The target is an RNA polymerase sigma-70 region 4 domain-containing protein from an Oscillospiraceae bacterium.

Target sequence (residues written without a prefix): MDKQEQKKQYLSAYLLQEAKIERLKRMIDKNPANEKLYKEYIEKSQKIRTEIEEKISAVDDELLSELLFQKYVFGHTLEQVGYIINYSKRQTERLHRKALEKLIL

Starting antibody Fv (heavy chain H:, light chain L:, each numbered sequentially): VH: QVQLVQSGAEVKKPGSSVKVSCKASGYTFPIRPINWVRQAPGQGLEWIGQIRPKFGTTNYNAKFQGRVTITVDKSTTTAYMELSSLRSEDTAVYFCAGSLRYWYSYYMGYWGQGTTVTVSS VL: DIQMTQSPSSLSASVGDRVTITCKASQDIFNNLAWYQQKPGKAPKFLIYYGSRKEWGVPDRFSGSGSGTDFTLTISSLQPEDFATYFCQQQLGRPATFGQGTKLEIK

This is the structural model for those sequences.
Amino acid sequence: MDKQEQKKQYLSAYLLQEAKIERLKRMIDKNPANEKLYKEYIEKSQKIRTEIEEKISAVDDELLSELLFQKYVFGHTLEQVGYIINYSKRQTERLHRKALEKLIL
Amino acid sequence: QVQLVQSGAEVKKPGSSVKVSCKASGYTFPIRPINWVRQAPGQGLEWIGQIRPKFGTTNYNAKFQGRVTITVDKSTTTAYMELSSLRSEDTAVYFCAGSLRYWYSYYMGYWGQGTTVTVSS
Amino acid sequence: DIQMTQSPSSLSASVGDRVTITCKASQDIFNNLAWYQQKPGKAPKFLIYYGSRKEWGVPDRFSGSGSGTDFTLTISSLQPEDFATYFCQQQLGRPATFGQGTKLEIK
Repeated sequence: MDKQEQKKQYLSAYLLQEAKIERLKRMIDKNPANEKLYKEYIEKSQKIRTEIEEKISAVDDELLSELLFQKYVFGHTLEQVGYIINYSKRQTERLHRKALEKLIL
Repeated sequence: QVQLVQSGAEVKKPGSSVKVSCKASGYTFPIRPINWVRQAPGQGLEWIGQIRPKFGTTNYNAKFQGRVTITVDKSTTTAYMELSSLRSEDTAVYFCAGSLRYWYSYYMGYWGQGTTVTVSS
Repeated sequence: DIQMTQSPSSLSASVGDRVTITCKASQDIFNNLAWYQQKPGKAPKFLIYYGSRKEWGVPDRFSGSGSGTDFTLTISSLQPEDFATYFCQQQLGRPATFGQGTKLEIK
């Protein structure tokens, strides 16, 4: 597995943690007796989200960092990201590869 | 726990300047931005601008361009907003605000208590 | 600038009512919208981000929906503590802009 694919996989976990947190909140509402256990799982998932945000924010290029947030935190397609950052789809794909190169896990 | 503590109320004359401070604690100051927002009496919220401390990048609402300067002191984790050439219309409560746990440069989850600035002759 | 227009400007309602507040953007902002609650003399409180995602501790009676240009905040069963002013805010473009607010009053 190449380094870019590993970094994409890492970043893609963000939205999975978002979905997990929302599911756990619903489980608390349905099973209040288990609230303490589910809050521990929520806290663990929140820490993973925070770590991913920090890794993206550490990218030493404001445009590349913003691209990664729009793609992996907000869940936009690269075409939508291109619209947001005012670049063509092709240019955005190049910037995405460059952003992953600068990301340090 | 994130806390944003602002400097106290100010009474100013037209044509003068005001500098409001915002001391951050528990906030990942070098990475996350600080925004400034004001609210005139009985009015809505108006975004003034932001600073991203890591890059020193500022972005200002064009309405305030040329009159506002946002700075940061990383060593004291304090942001500042200076507004010059004050008019009576600048009478408002001024808030600093920080982003939440996501990258939300403009999603303001942490707010200072506000600083009342009154401009009158 | 991306203009945000809230409707209605004010609203009277009773405890237990279902209320709906709308926000319209002057251009497509995808899901880049937040909702805030503000009580008199207080800083705004963040409720909803990305159009529909609730912040931790926000009661289940609050929900956000919509995308593109049309967004809705719904309070399914109004409680006494919900009487406040509500603001939407877009985060797609600079400057960040707020709706003019909706004042929710008792009766």

Every structure and outcome here reflects how a prediction model saw the interface, and none was measured in a laboratory.

## Variant 1: H:W103→Y

H:W103, in CDR-H3, lay against the target's aromatic residues F69 and F74 and was replaced by tyrosine. Predicted affinity was essentially unchanged, so the starting design remained the current lead.

The smaller ring kept F69 but lost F74. Elsewhere, H:R101 gained a salt bridge with E18 and H:I31 lost contact with S57. These gains and losses may have cancelled out.

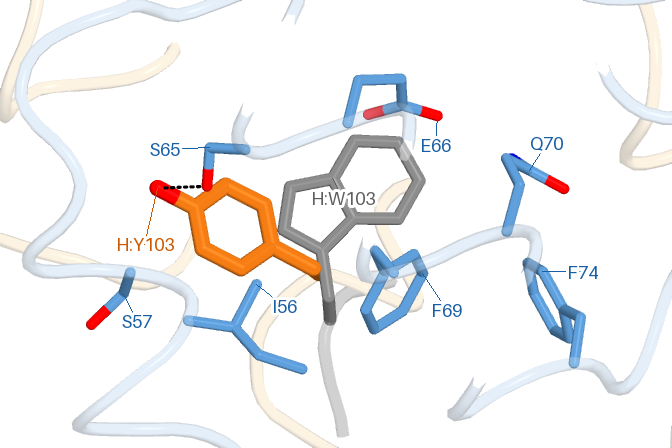
H:W103→Y near F69, Q70 and F74, with the old side chain in gray, the new one in orange and target residues in blue. Only one of the repeated predictions is pictured each time, with dashes for its possible hydrogen bonds; some don't hold up in repeat predictions, and the text doesn't count them.

## Variant 2: H:F55→S

In CDR-H2, H:F55 rested on D60, D61 and E62, where a target loop runs into a helix. With serine there, the variant came out behind in the prediction and was set aside.

It could not be placed reliably on the target. Even acidic residues offer backbone and methylene surface for a ring to cover, and serine was probably too small to do so.

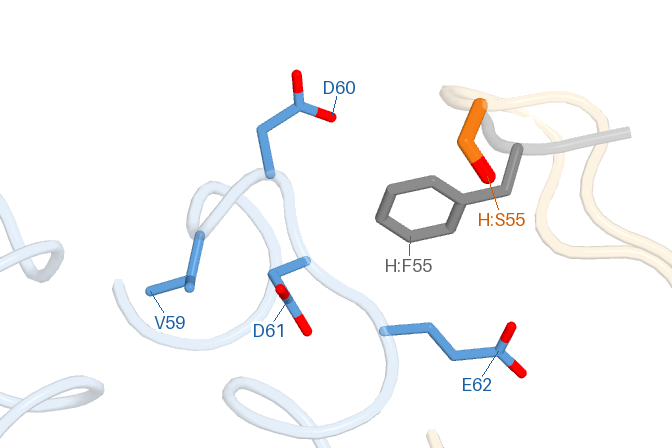
H:F55→S beside V59, D60, D61 and E62.

## Variant 3: H:F55→L

The same phenylalanine over D60, D61 and E62 was next changed to leucine. Predicted affinity decreased, and the mutation was dropped.

Again the binding position was uncertain. Hydrophobicity alone did not seem sufficient, which suggested that the flat shape of the ring mattered.

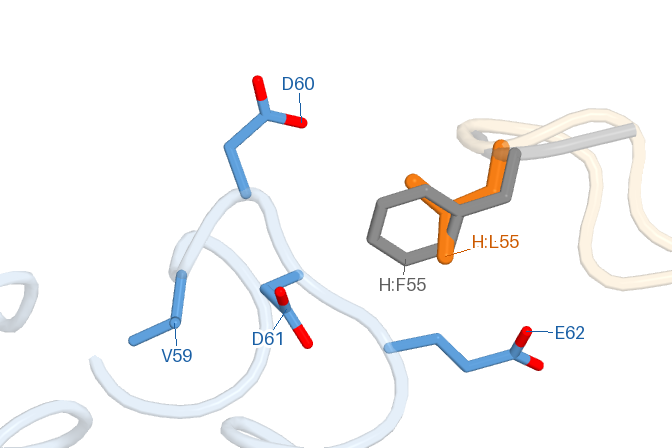
H:F55→L superimposed on the earlier pose, near D60, D61 and E62.

## Variant 4: H:I31→S, H:K54→R

H:I31 in CDR-H1 touched S57, while H:K54 in CDR-H2 hydrogen-bonded to the backbone of S57 and A58. Mutating them to serine and arginine gave a poorer predicted binder, and the starting design stayed in place.

No dependable pose emerged. Arginine keeps the charge of lysine, but its broad tip may have fitted this helix end less well. The two mutations' effects could not be separated.

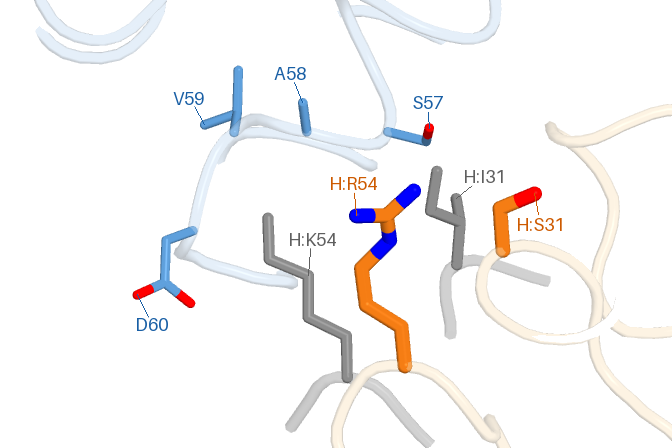
H:K54→R and H:I31→S around S57, A58, V59 and D60.

## Variant 5: H:R52→Y, H:F55→L, H:T57→S, L:F30→Y

Three of these mutations surrounded E62: H:R52 formed a salt bridge with it, H:T57 hydrogen-bonded to it, and H:F55 covered it along with D60 and D61. The fourth replaced L:F30, which sat against H76, Y83 and I84. The combination came out behind the current lead in the prediction and was not kept.

The model found no convincing arrangement. H:F55→L had already been unfavorable alone and could have accounted for the result, so little was learned about the other three.

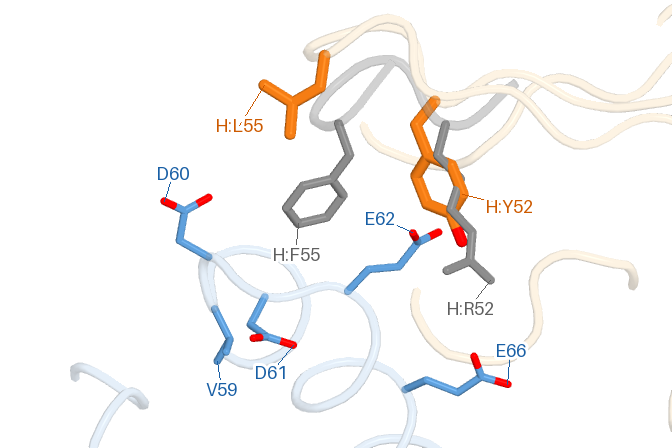
H:F55→L and H:R52→Y overlaid on the earlier pose, with D60, D61, E62 and E66.

## Variant 6: H:I31→S, H:R52→N, H:R101→G, H:W103→Y

Before these mutations, H:I31 contacted S57, H:R52 paired with E62, and H:W103 lay on F69 and F74. H:R101 sat close to the like-charged R49. Predicted affinity increased, and this variant became the current lead with all four mutations.

H:N52 held E62 through a hydrogen bond. H:G101 and H:Y103 only grazed E53, H:S31 had no consistent partner, and H:K54 lost its bond to the A58 backbone. Relief of the repulsion from R49 was a plausible explanation, though it was not tested separately. H:W103→Y had been neutral alone.

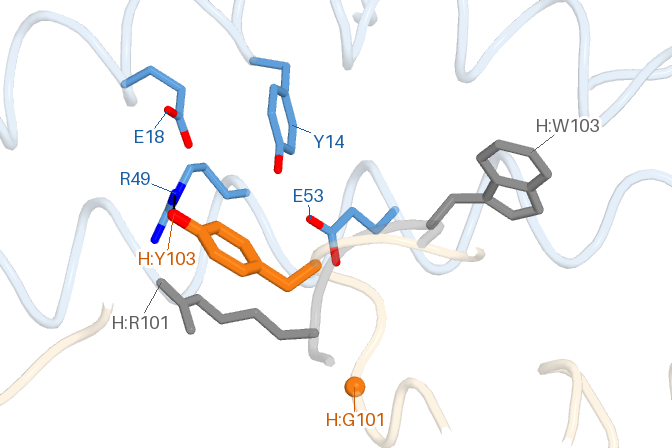
H:W103→Y and H:R101→G near E18, R49 and E53, with the old binder superimposed on the new pose.

## Variant 7: H:F55→Y

H:F55 still covered D60, D61 and E62 in the current lead, and tyrosine added a hydroxyl to its ring. The result was a poorer predicted binder, so phenylalanine was retained.

H:Y55 hydrogen-bonded to the V59 backbone and stayed against E62, but left D60 and D61. Accommodating the hydroxyl may have pulled the ring off the loop. Together with serine and leucine, this pointed to a preference for a plain aromatic ring.

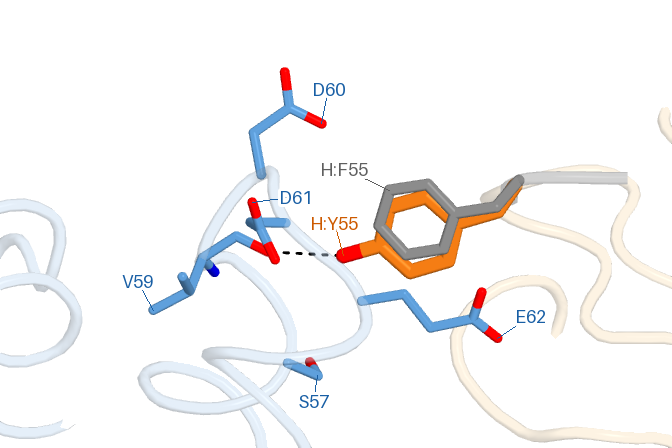
H:F55→Y next to V59, D60, D61 and E62.

## Variant 8: H:N52→F, H:Y103→H, H:Y106→N, L:D28→P

H:N52 hydrogen-bonded to E62, and H:Y106 both leaned on E66 and hydrogen-bonded to it. H:Y103 brushed E53, while L:D28 had no lasting target contact. With all four replaced, predicted affinity decreased sharply and the variant was discarded.

Its placement was unresolved. Phenylalanine cannot hydrogen-bond to E62, asparagine has less reach than tyrosine, and proline may have reshaped CDR-L1. Any of these could have contributed.

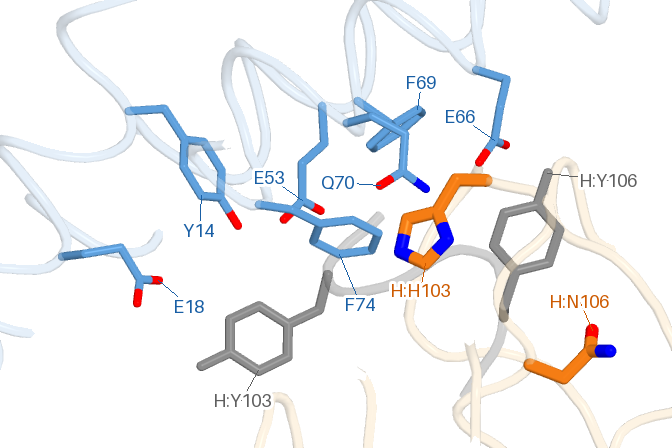
H:Y103→H and H:Y106→N laid over the earlier pose, near E53, E66, F69 and F74.

## Variant 9: H:Y103→F, H:Y104→R, L:F30→Y, L:N32→R

In CDR-H3, H:Y103 lightly touched E53 and H:Y104 rested on F74. In CDR-L1, L:F30 contacted H76, Q80, Y83 and I84, and L:N32 hydrogen-bonded to H76. This set came out far behind in the prediction, leaving the current lead unchanged.

There was no trustworthy pose to inspect. Two long, charged arginines may have been ill suited to the aromatic surface around F74 and H76, but neither was tried alone.

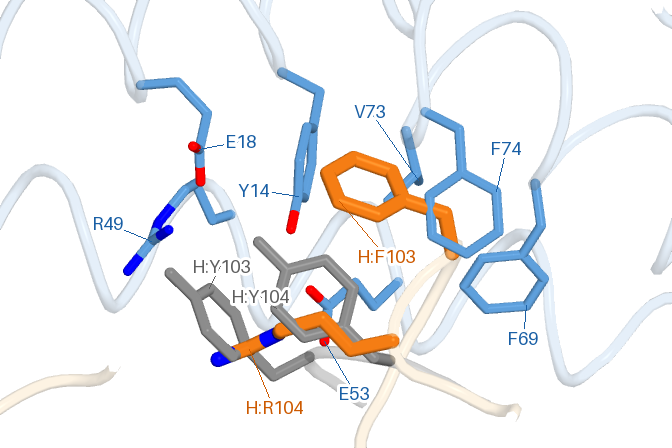
H:Y103→F and H:Y104→R superimposed on the earlier pose, with R49, E53, F69 and F74.

## Variant 10: H:N52→K

H:N52, hydrogen-bonded to E62, was exchanged for a positively charged lysine. Predicted affinity decreased, and asparagine stayed.

H:K52 lay against E62 but formed neither a hydrogen bond nor a salt bridge with it. The short amide probably presented its donor in a better position than the long, flexible lysine did. Opposite charge alone was apparently not enough.

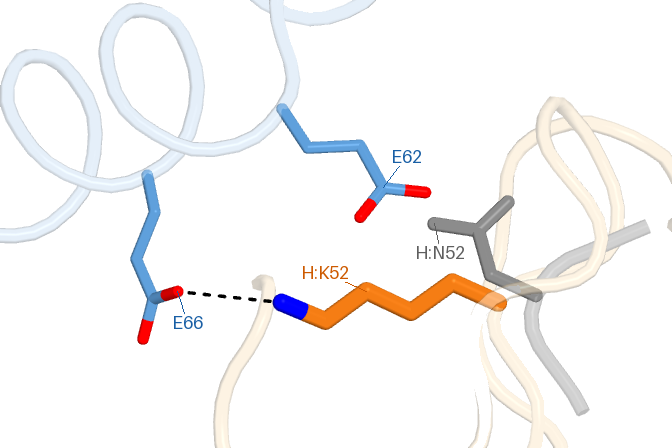
H:N52→K beside E62 and E66.

## Variant 11: H:Y27→S, H:T57→N, L:Q27→W, L:R53→N

H:Y27 and L:Q27 made only glancing contact, with E54 and Y83 respectively. H:T57 hydrogen-bonded to E62, and L:R53 in CDR-L2 formed a salt bridge with E18. The variant was a much poorer predicted binder and was not carried forward.

The model could not settle on a binding position. Disturbing polar anchors at both E62 and E18 was a likely cause, although the two peripheral mutations could also have altered their loops.

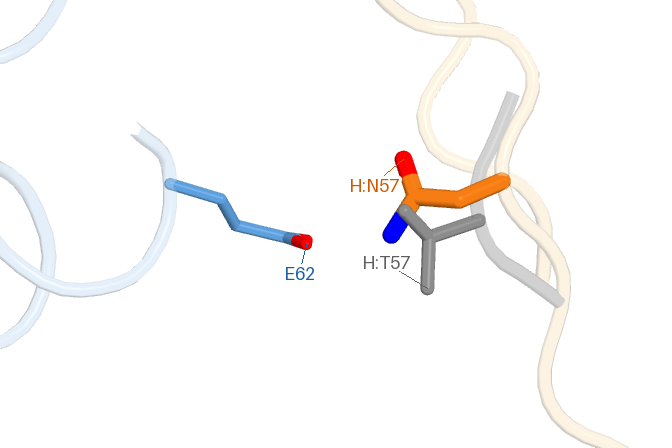
H:T57→N overlaid on the earlier pose, next to E62.

## Variant 12: H:G101→S, L:L92→K

H:G101 skimmed E53, and L:L92 in CDR-L3 made hydrophobic contact with I84. Changing them to serine and lysine put the variant far behind in the prediction, and both mutations were dropped.

The pose was too uncertain to read. A charged amine beside I84 may have been costly, or CDR-H3 may have relied on the flexibility of glycine. This pair did not distinguish between those explanations.

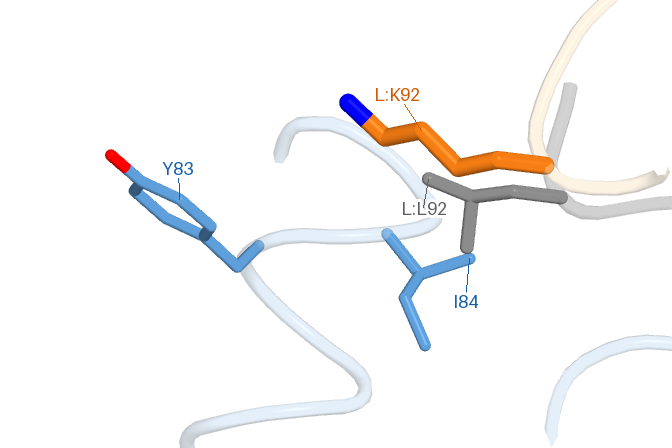
L:L92→K near Y83 and I84.

## Variant 13: L:F30→L

L:F30 nestled against H76, Q80, Y83 and I84 and was mutated to leucine. The variant came out about level in the prediction, so the current lead kept phenylalanine.

L:L30 reached the same residues, although L:N32 lost its hydrogen bond to H76. Unlike H:55, this position seemed to need hydrophobic bulk without requiring a ring.

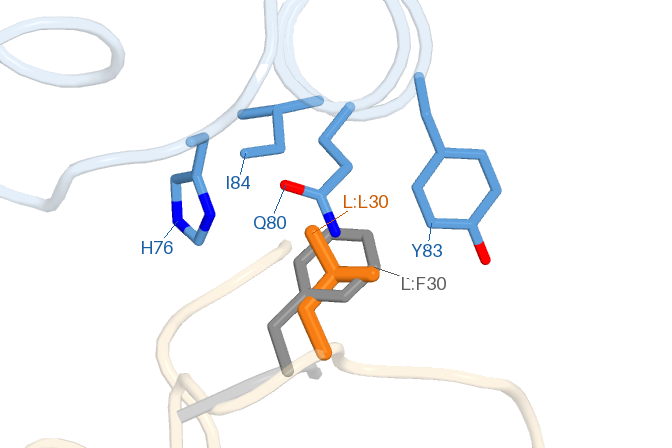
L:F30→L among H76, Q80, Y83 and I84.

## Variant 14: L:Y50→L

L:Y50 in CDR-L2 lay against F74, without the backbone hydrogen bond it had made in the starting design. Leucine here gave a better predicted binder, which took over as the current lead.

L:L50 also contacted F74, so the contacts did not explain the gain. A compact nonpolar side chain may have fitted more easily than a tyrosine whose hydroxyl had no target partner.

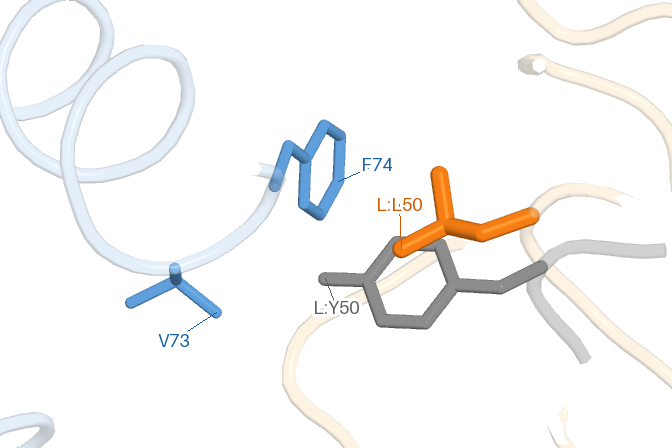
L:Y50→L beside V73 and F74.

## Variant 15: H:Y102→T, L:F30→L

H:Y102 in CDR-H3 rested on E54, and L:F30 now contacted Q80, Y83 and I84. With threonine and leucine in their places, predicted affinity increased. Both mutations were carried into the current lead.

H:T102 had no persistent target contact, while L:L30 kept the partners of phenylalanine. L:D28 gained a hydrogen bond from its backbone to Y83, and L:N31 replaced L:N32 in bonding to H76. Smaller side chains may have let the loops settle better. The earlier neutral result for L:F30→L hinted at a role for H:Y102→T, but that test had preceded L:Y50→L, so the credit remained uncertain.

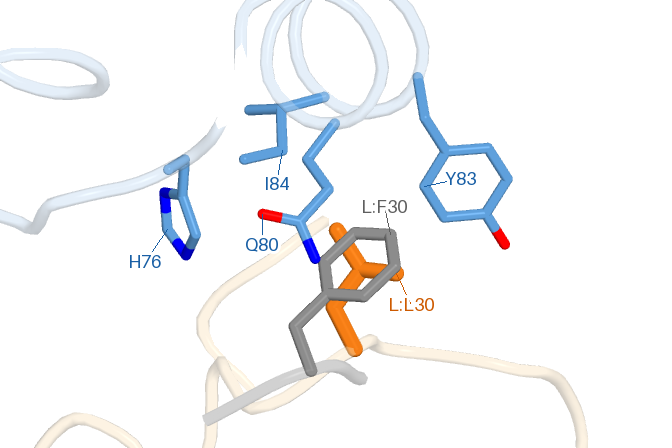
L:F30→L with H76, Q80, Y83 and I84.

## Variant 16: H:P30→S, L:N31→R

H:P30 in CDR-H1 had no regular contact with the target, whereas L:N31 hydrogen-bonded to H76. Serine and arginine at these positions came out behind in the prediction and were not adopted.

Neither new residue engaged the target consistently, and the pose shifted. H:S31 lost a hydrogen bond to S57, and H:R32 lost both a salt bridge with E66 and contact with F69. The cause could have been the missing H76 bond, a looser CDR-H1 without proline, or both.

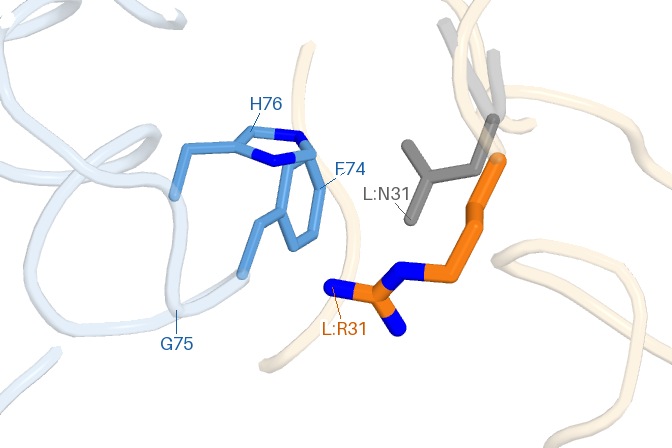
L:N31→R near F74, G75 and H76.

## Variant 17: H:S31→G, L:N31→D, L:N32→I, L:R53→N

H:S31 hydrogen-bonded to S57 and L:N31 to H76, while L:N32 lightly touched Q70, H76 and I84. L:R53 paired with E18, hydrogen-bonded to the backbone of V73 and F74, and lay against F74. Predicted affinity decreased greatly, and the current lead was retained.

In the shifted pose, H:G31 only brushed S57, L:D31 grazed Q80, and L:N53 had no stable partner. L:I32 settled against H76 and I84, and L:L30 gained a backbone hydrogen bond to Q80 but lost I84. L:L50 moved from F74 to H76, and the L:D28 bond to Y83 disappeared. The new contacts apparently could not replace the lost polar network. Both variants containing L:R53→N fared far worse, although neither isolated it.

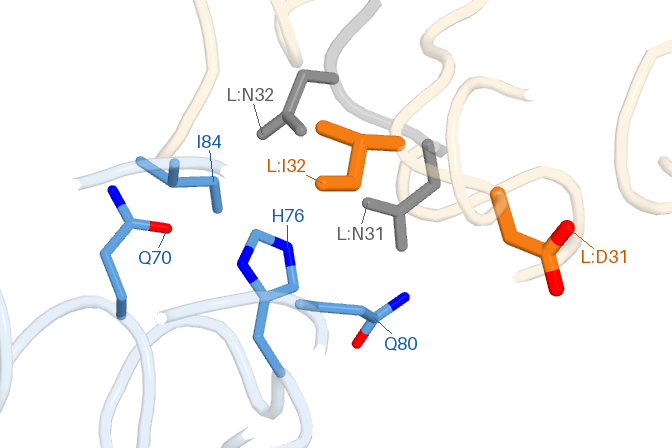
L:N32→I and L:N31→D around Q70, H76, Q80 and I84.

## The final design and the target's preferences

Variant 15 was the best design overall. It carried H:I31→S, H:R52→N, H:R101→G, H:Y102→T, H:W103→Y, L:F30→L and L:Y50→L. It was a far better predicted binder than the starting design, with moderate confidence in the modelled interface.

Final sequence: VH: QVQLVQSGAEVKKPGSSVKVSCKASGYTFPSRPINWVRQAPGQGLEWIGQINPKFGTTNYNAKFQGRVTITVDKSTTTAYMELSSLRSEDTAVYFCAGSLGTYYSYYMGYWGQGTTVTVSS VL: DIQMTQSPSSLSASVGDRVTITCKASQDILNNLAWYQQKPGKAPKFLIYLGSRKEWGVPDRFSGSGSGTDFTLTISSLQPEDFATYFCQQQLGRPATFGQGTKLEIK

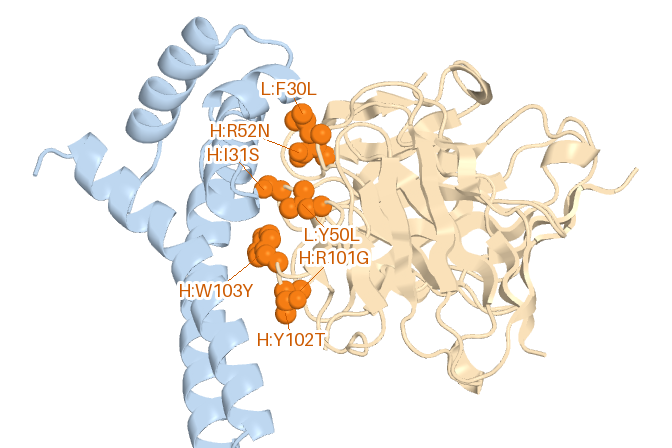
The whole final complex, with the target in pale blue, the binder in pale orange and side chains that differ from the start as orange spheres.

At the acidic D60–E62 stretch, the predictions favored phenylalanine at H:55, with short hydrogen-bonding side chains, H:N52 and H:T57, directed at E62. Nearby, H:S31 and H:K54 bonded to S57, and H:R32 paired with E66 while touching F69. These last three roles were seen in the model but not tested singly.

Around F74, the predictions favored nonpolar contact, with leucine preferred to tyrosine at L:50 and the ring of H:Y106 alongside. The long, positive L:R53 linked this patch to E18, which also accepted a hydrogen bond from L:Y49. The Y83 and I84 surface suited hydrophobic residues at L:30 and L:92, and the neighboring H76 was met by the small amide of L:N31. Further along, L:W56 covered K25 and I42. In CDR-H3, the favored design had small residues at H:101 and H:102, with the H:Y103 backbone bonded to E53 and H:Y104 against R49.

The clearest changes to avoid were serine, leucine or tyrosine at H:55 and lysine at H:52. Combined mutations also argued, less firmly, against shortening L:R53, placing charge beside I84, putting arginine next to H76, or leaving a positive residue facing R49.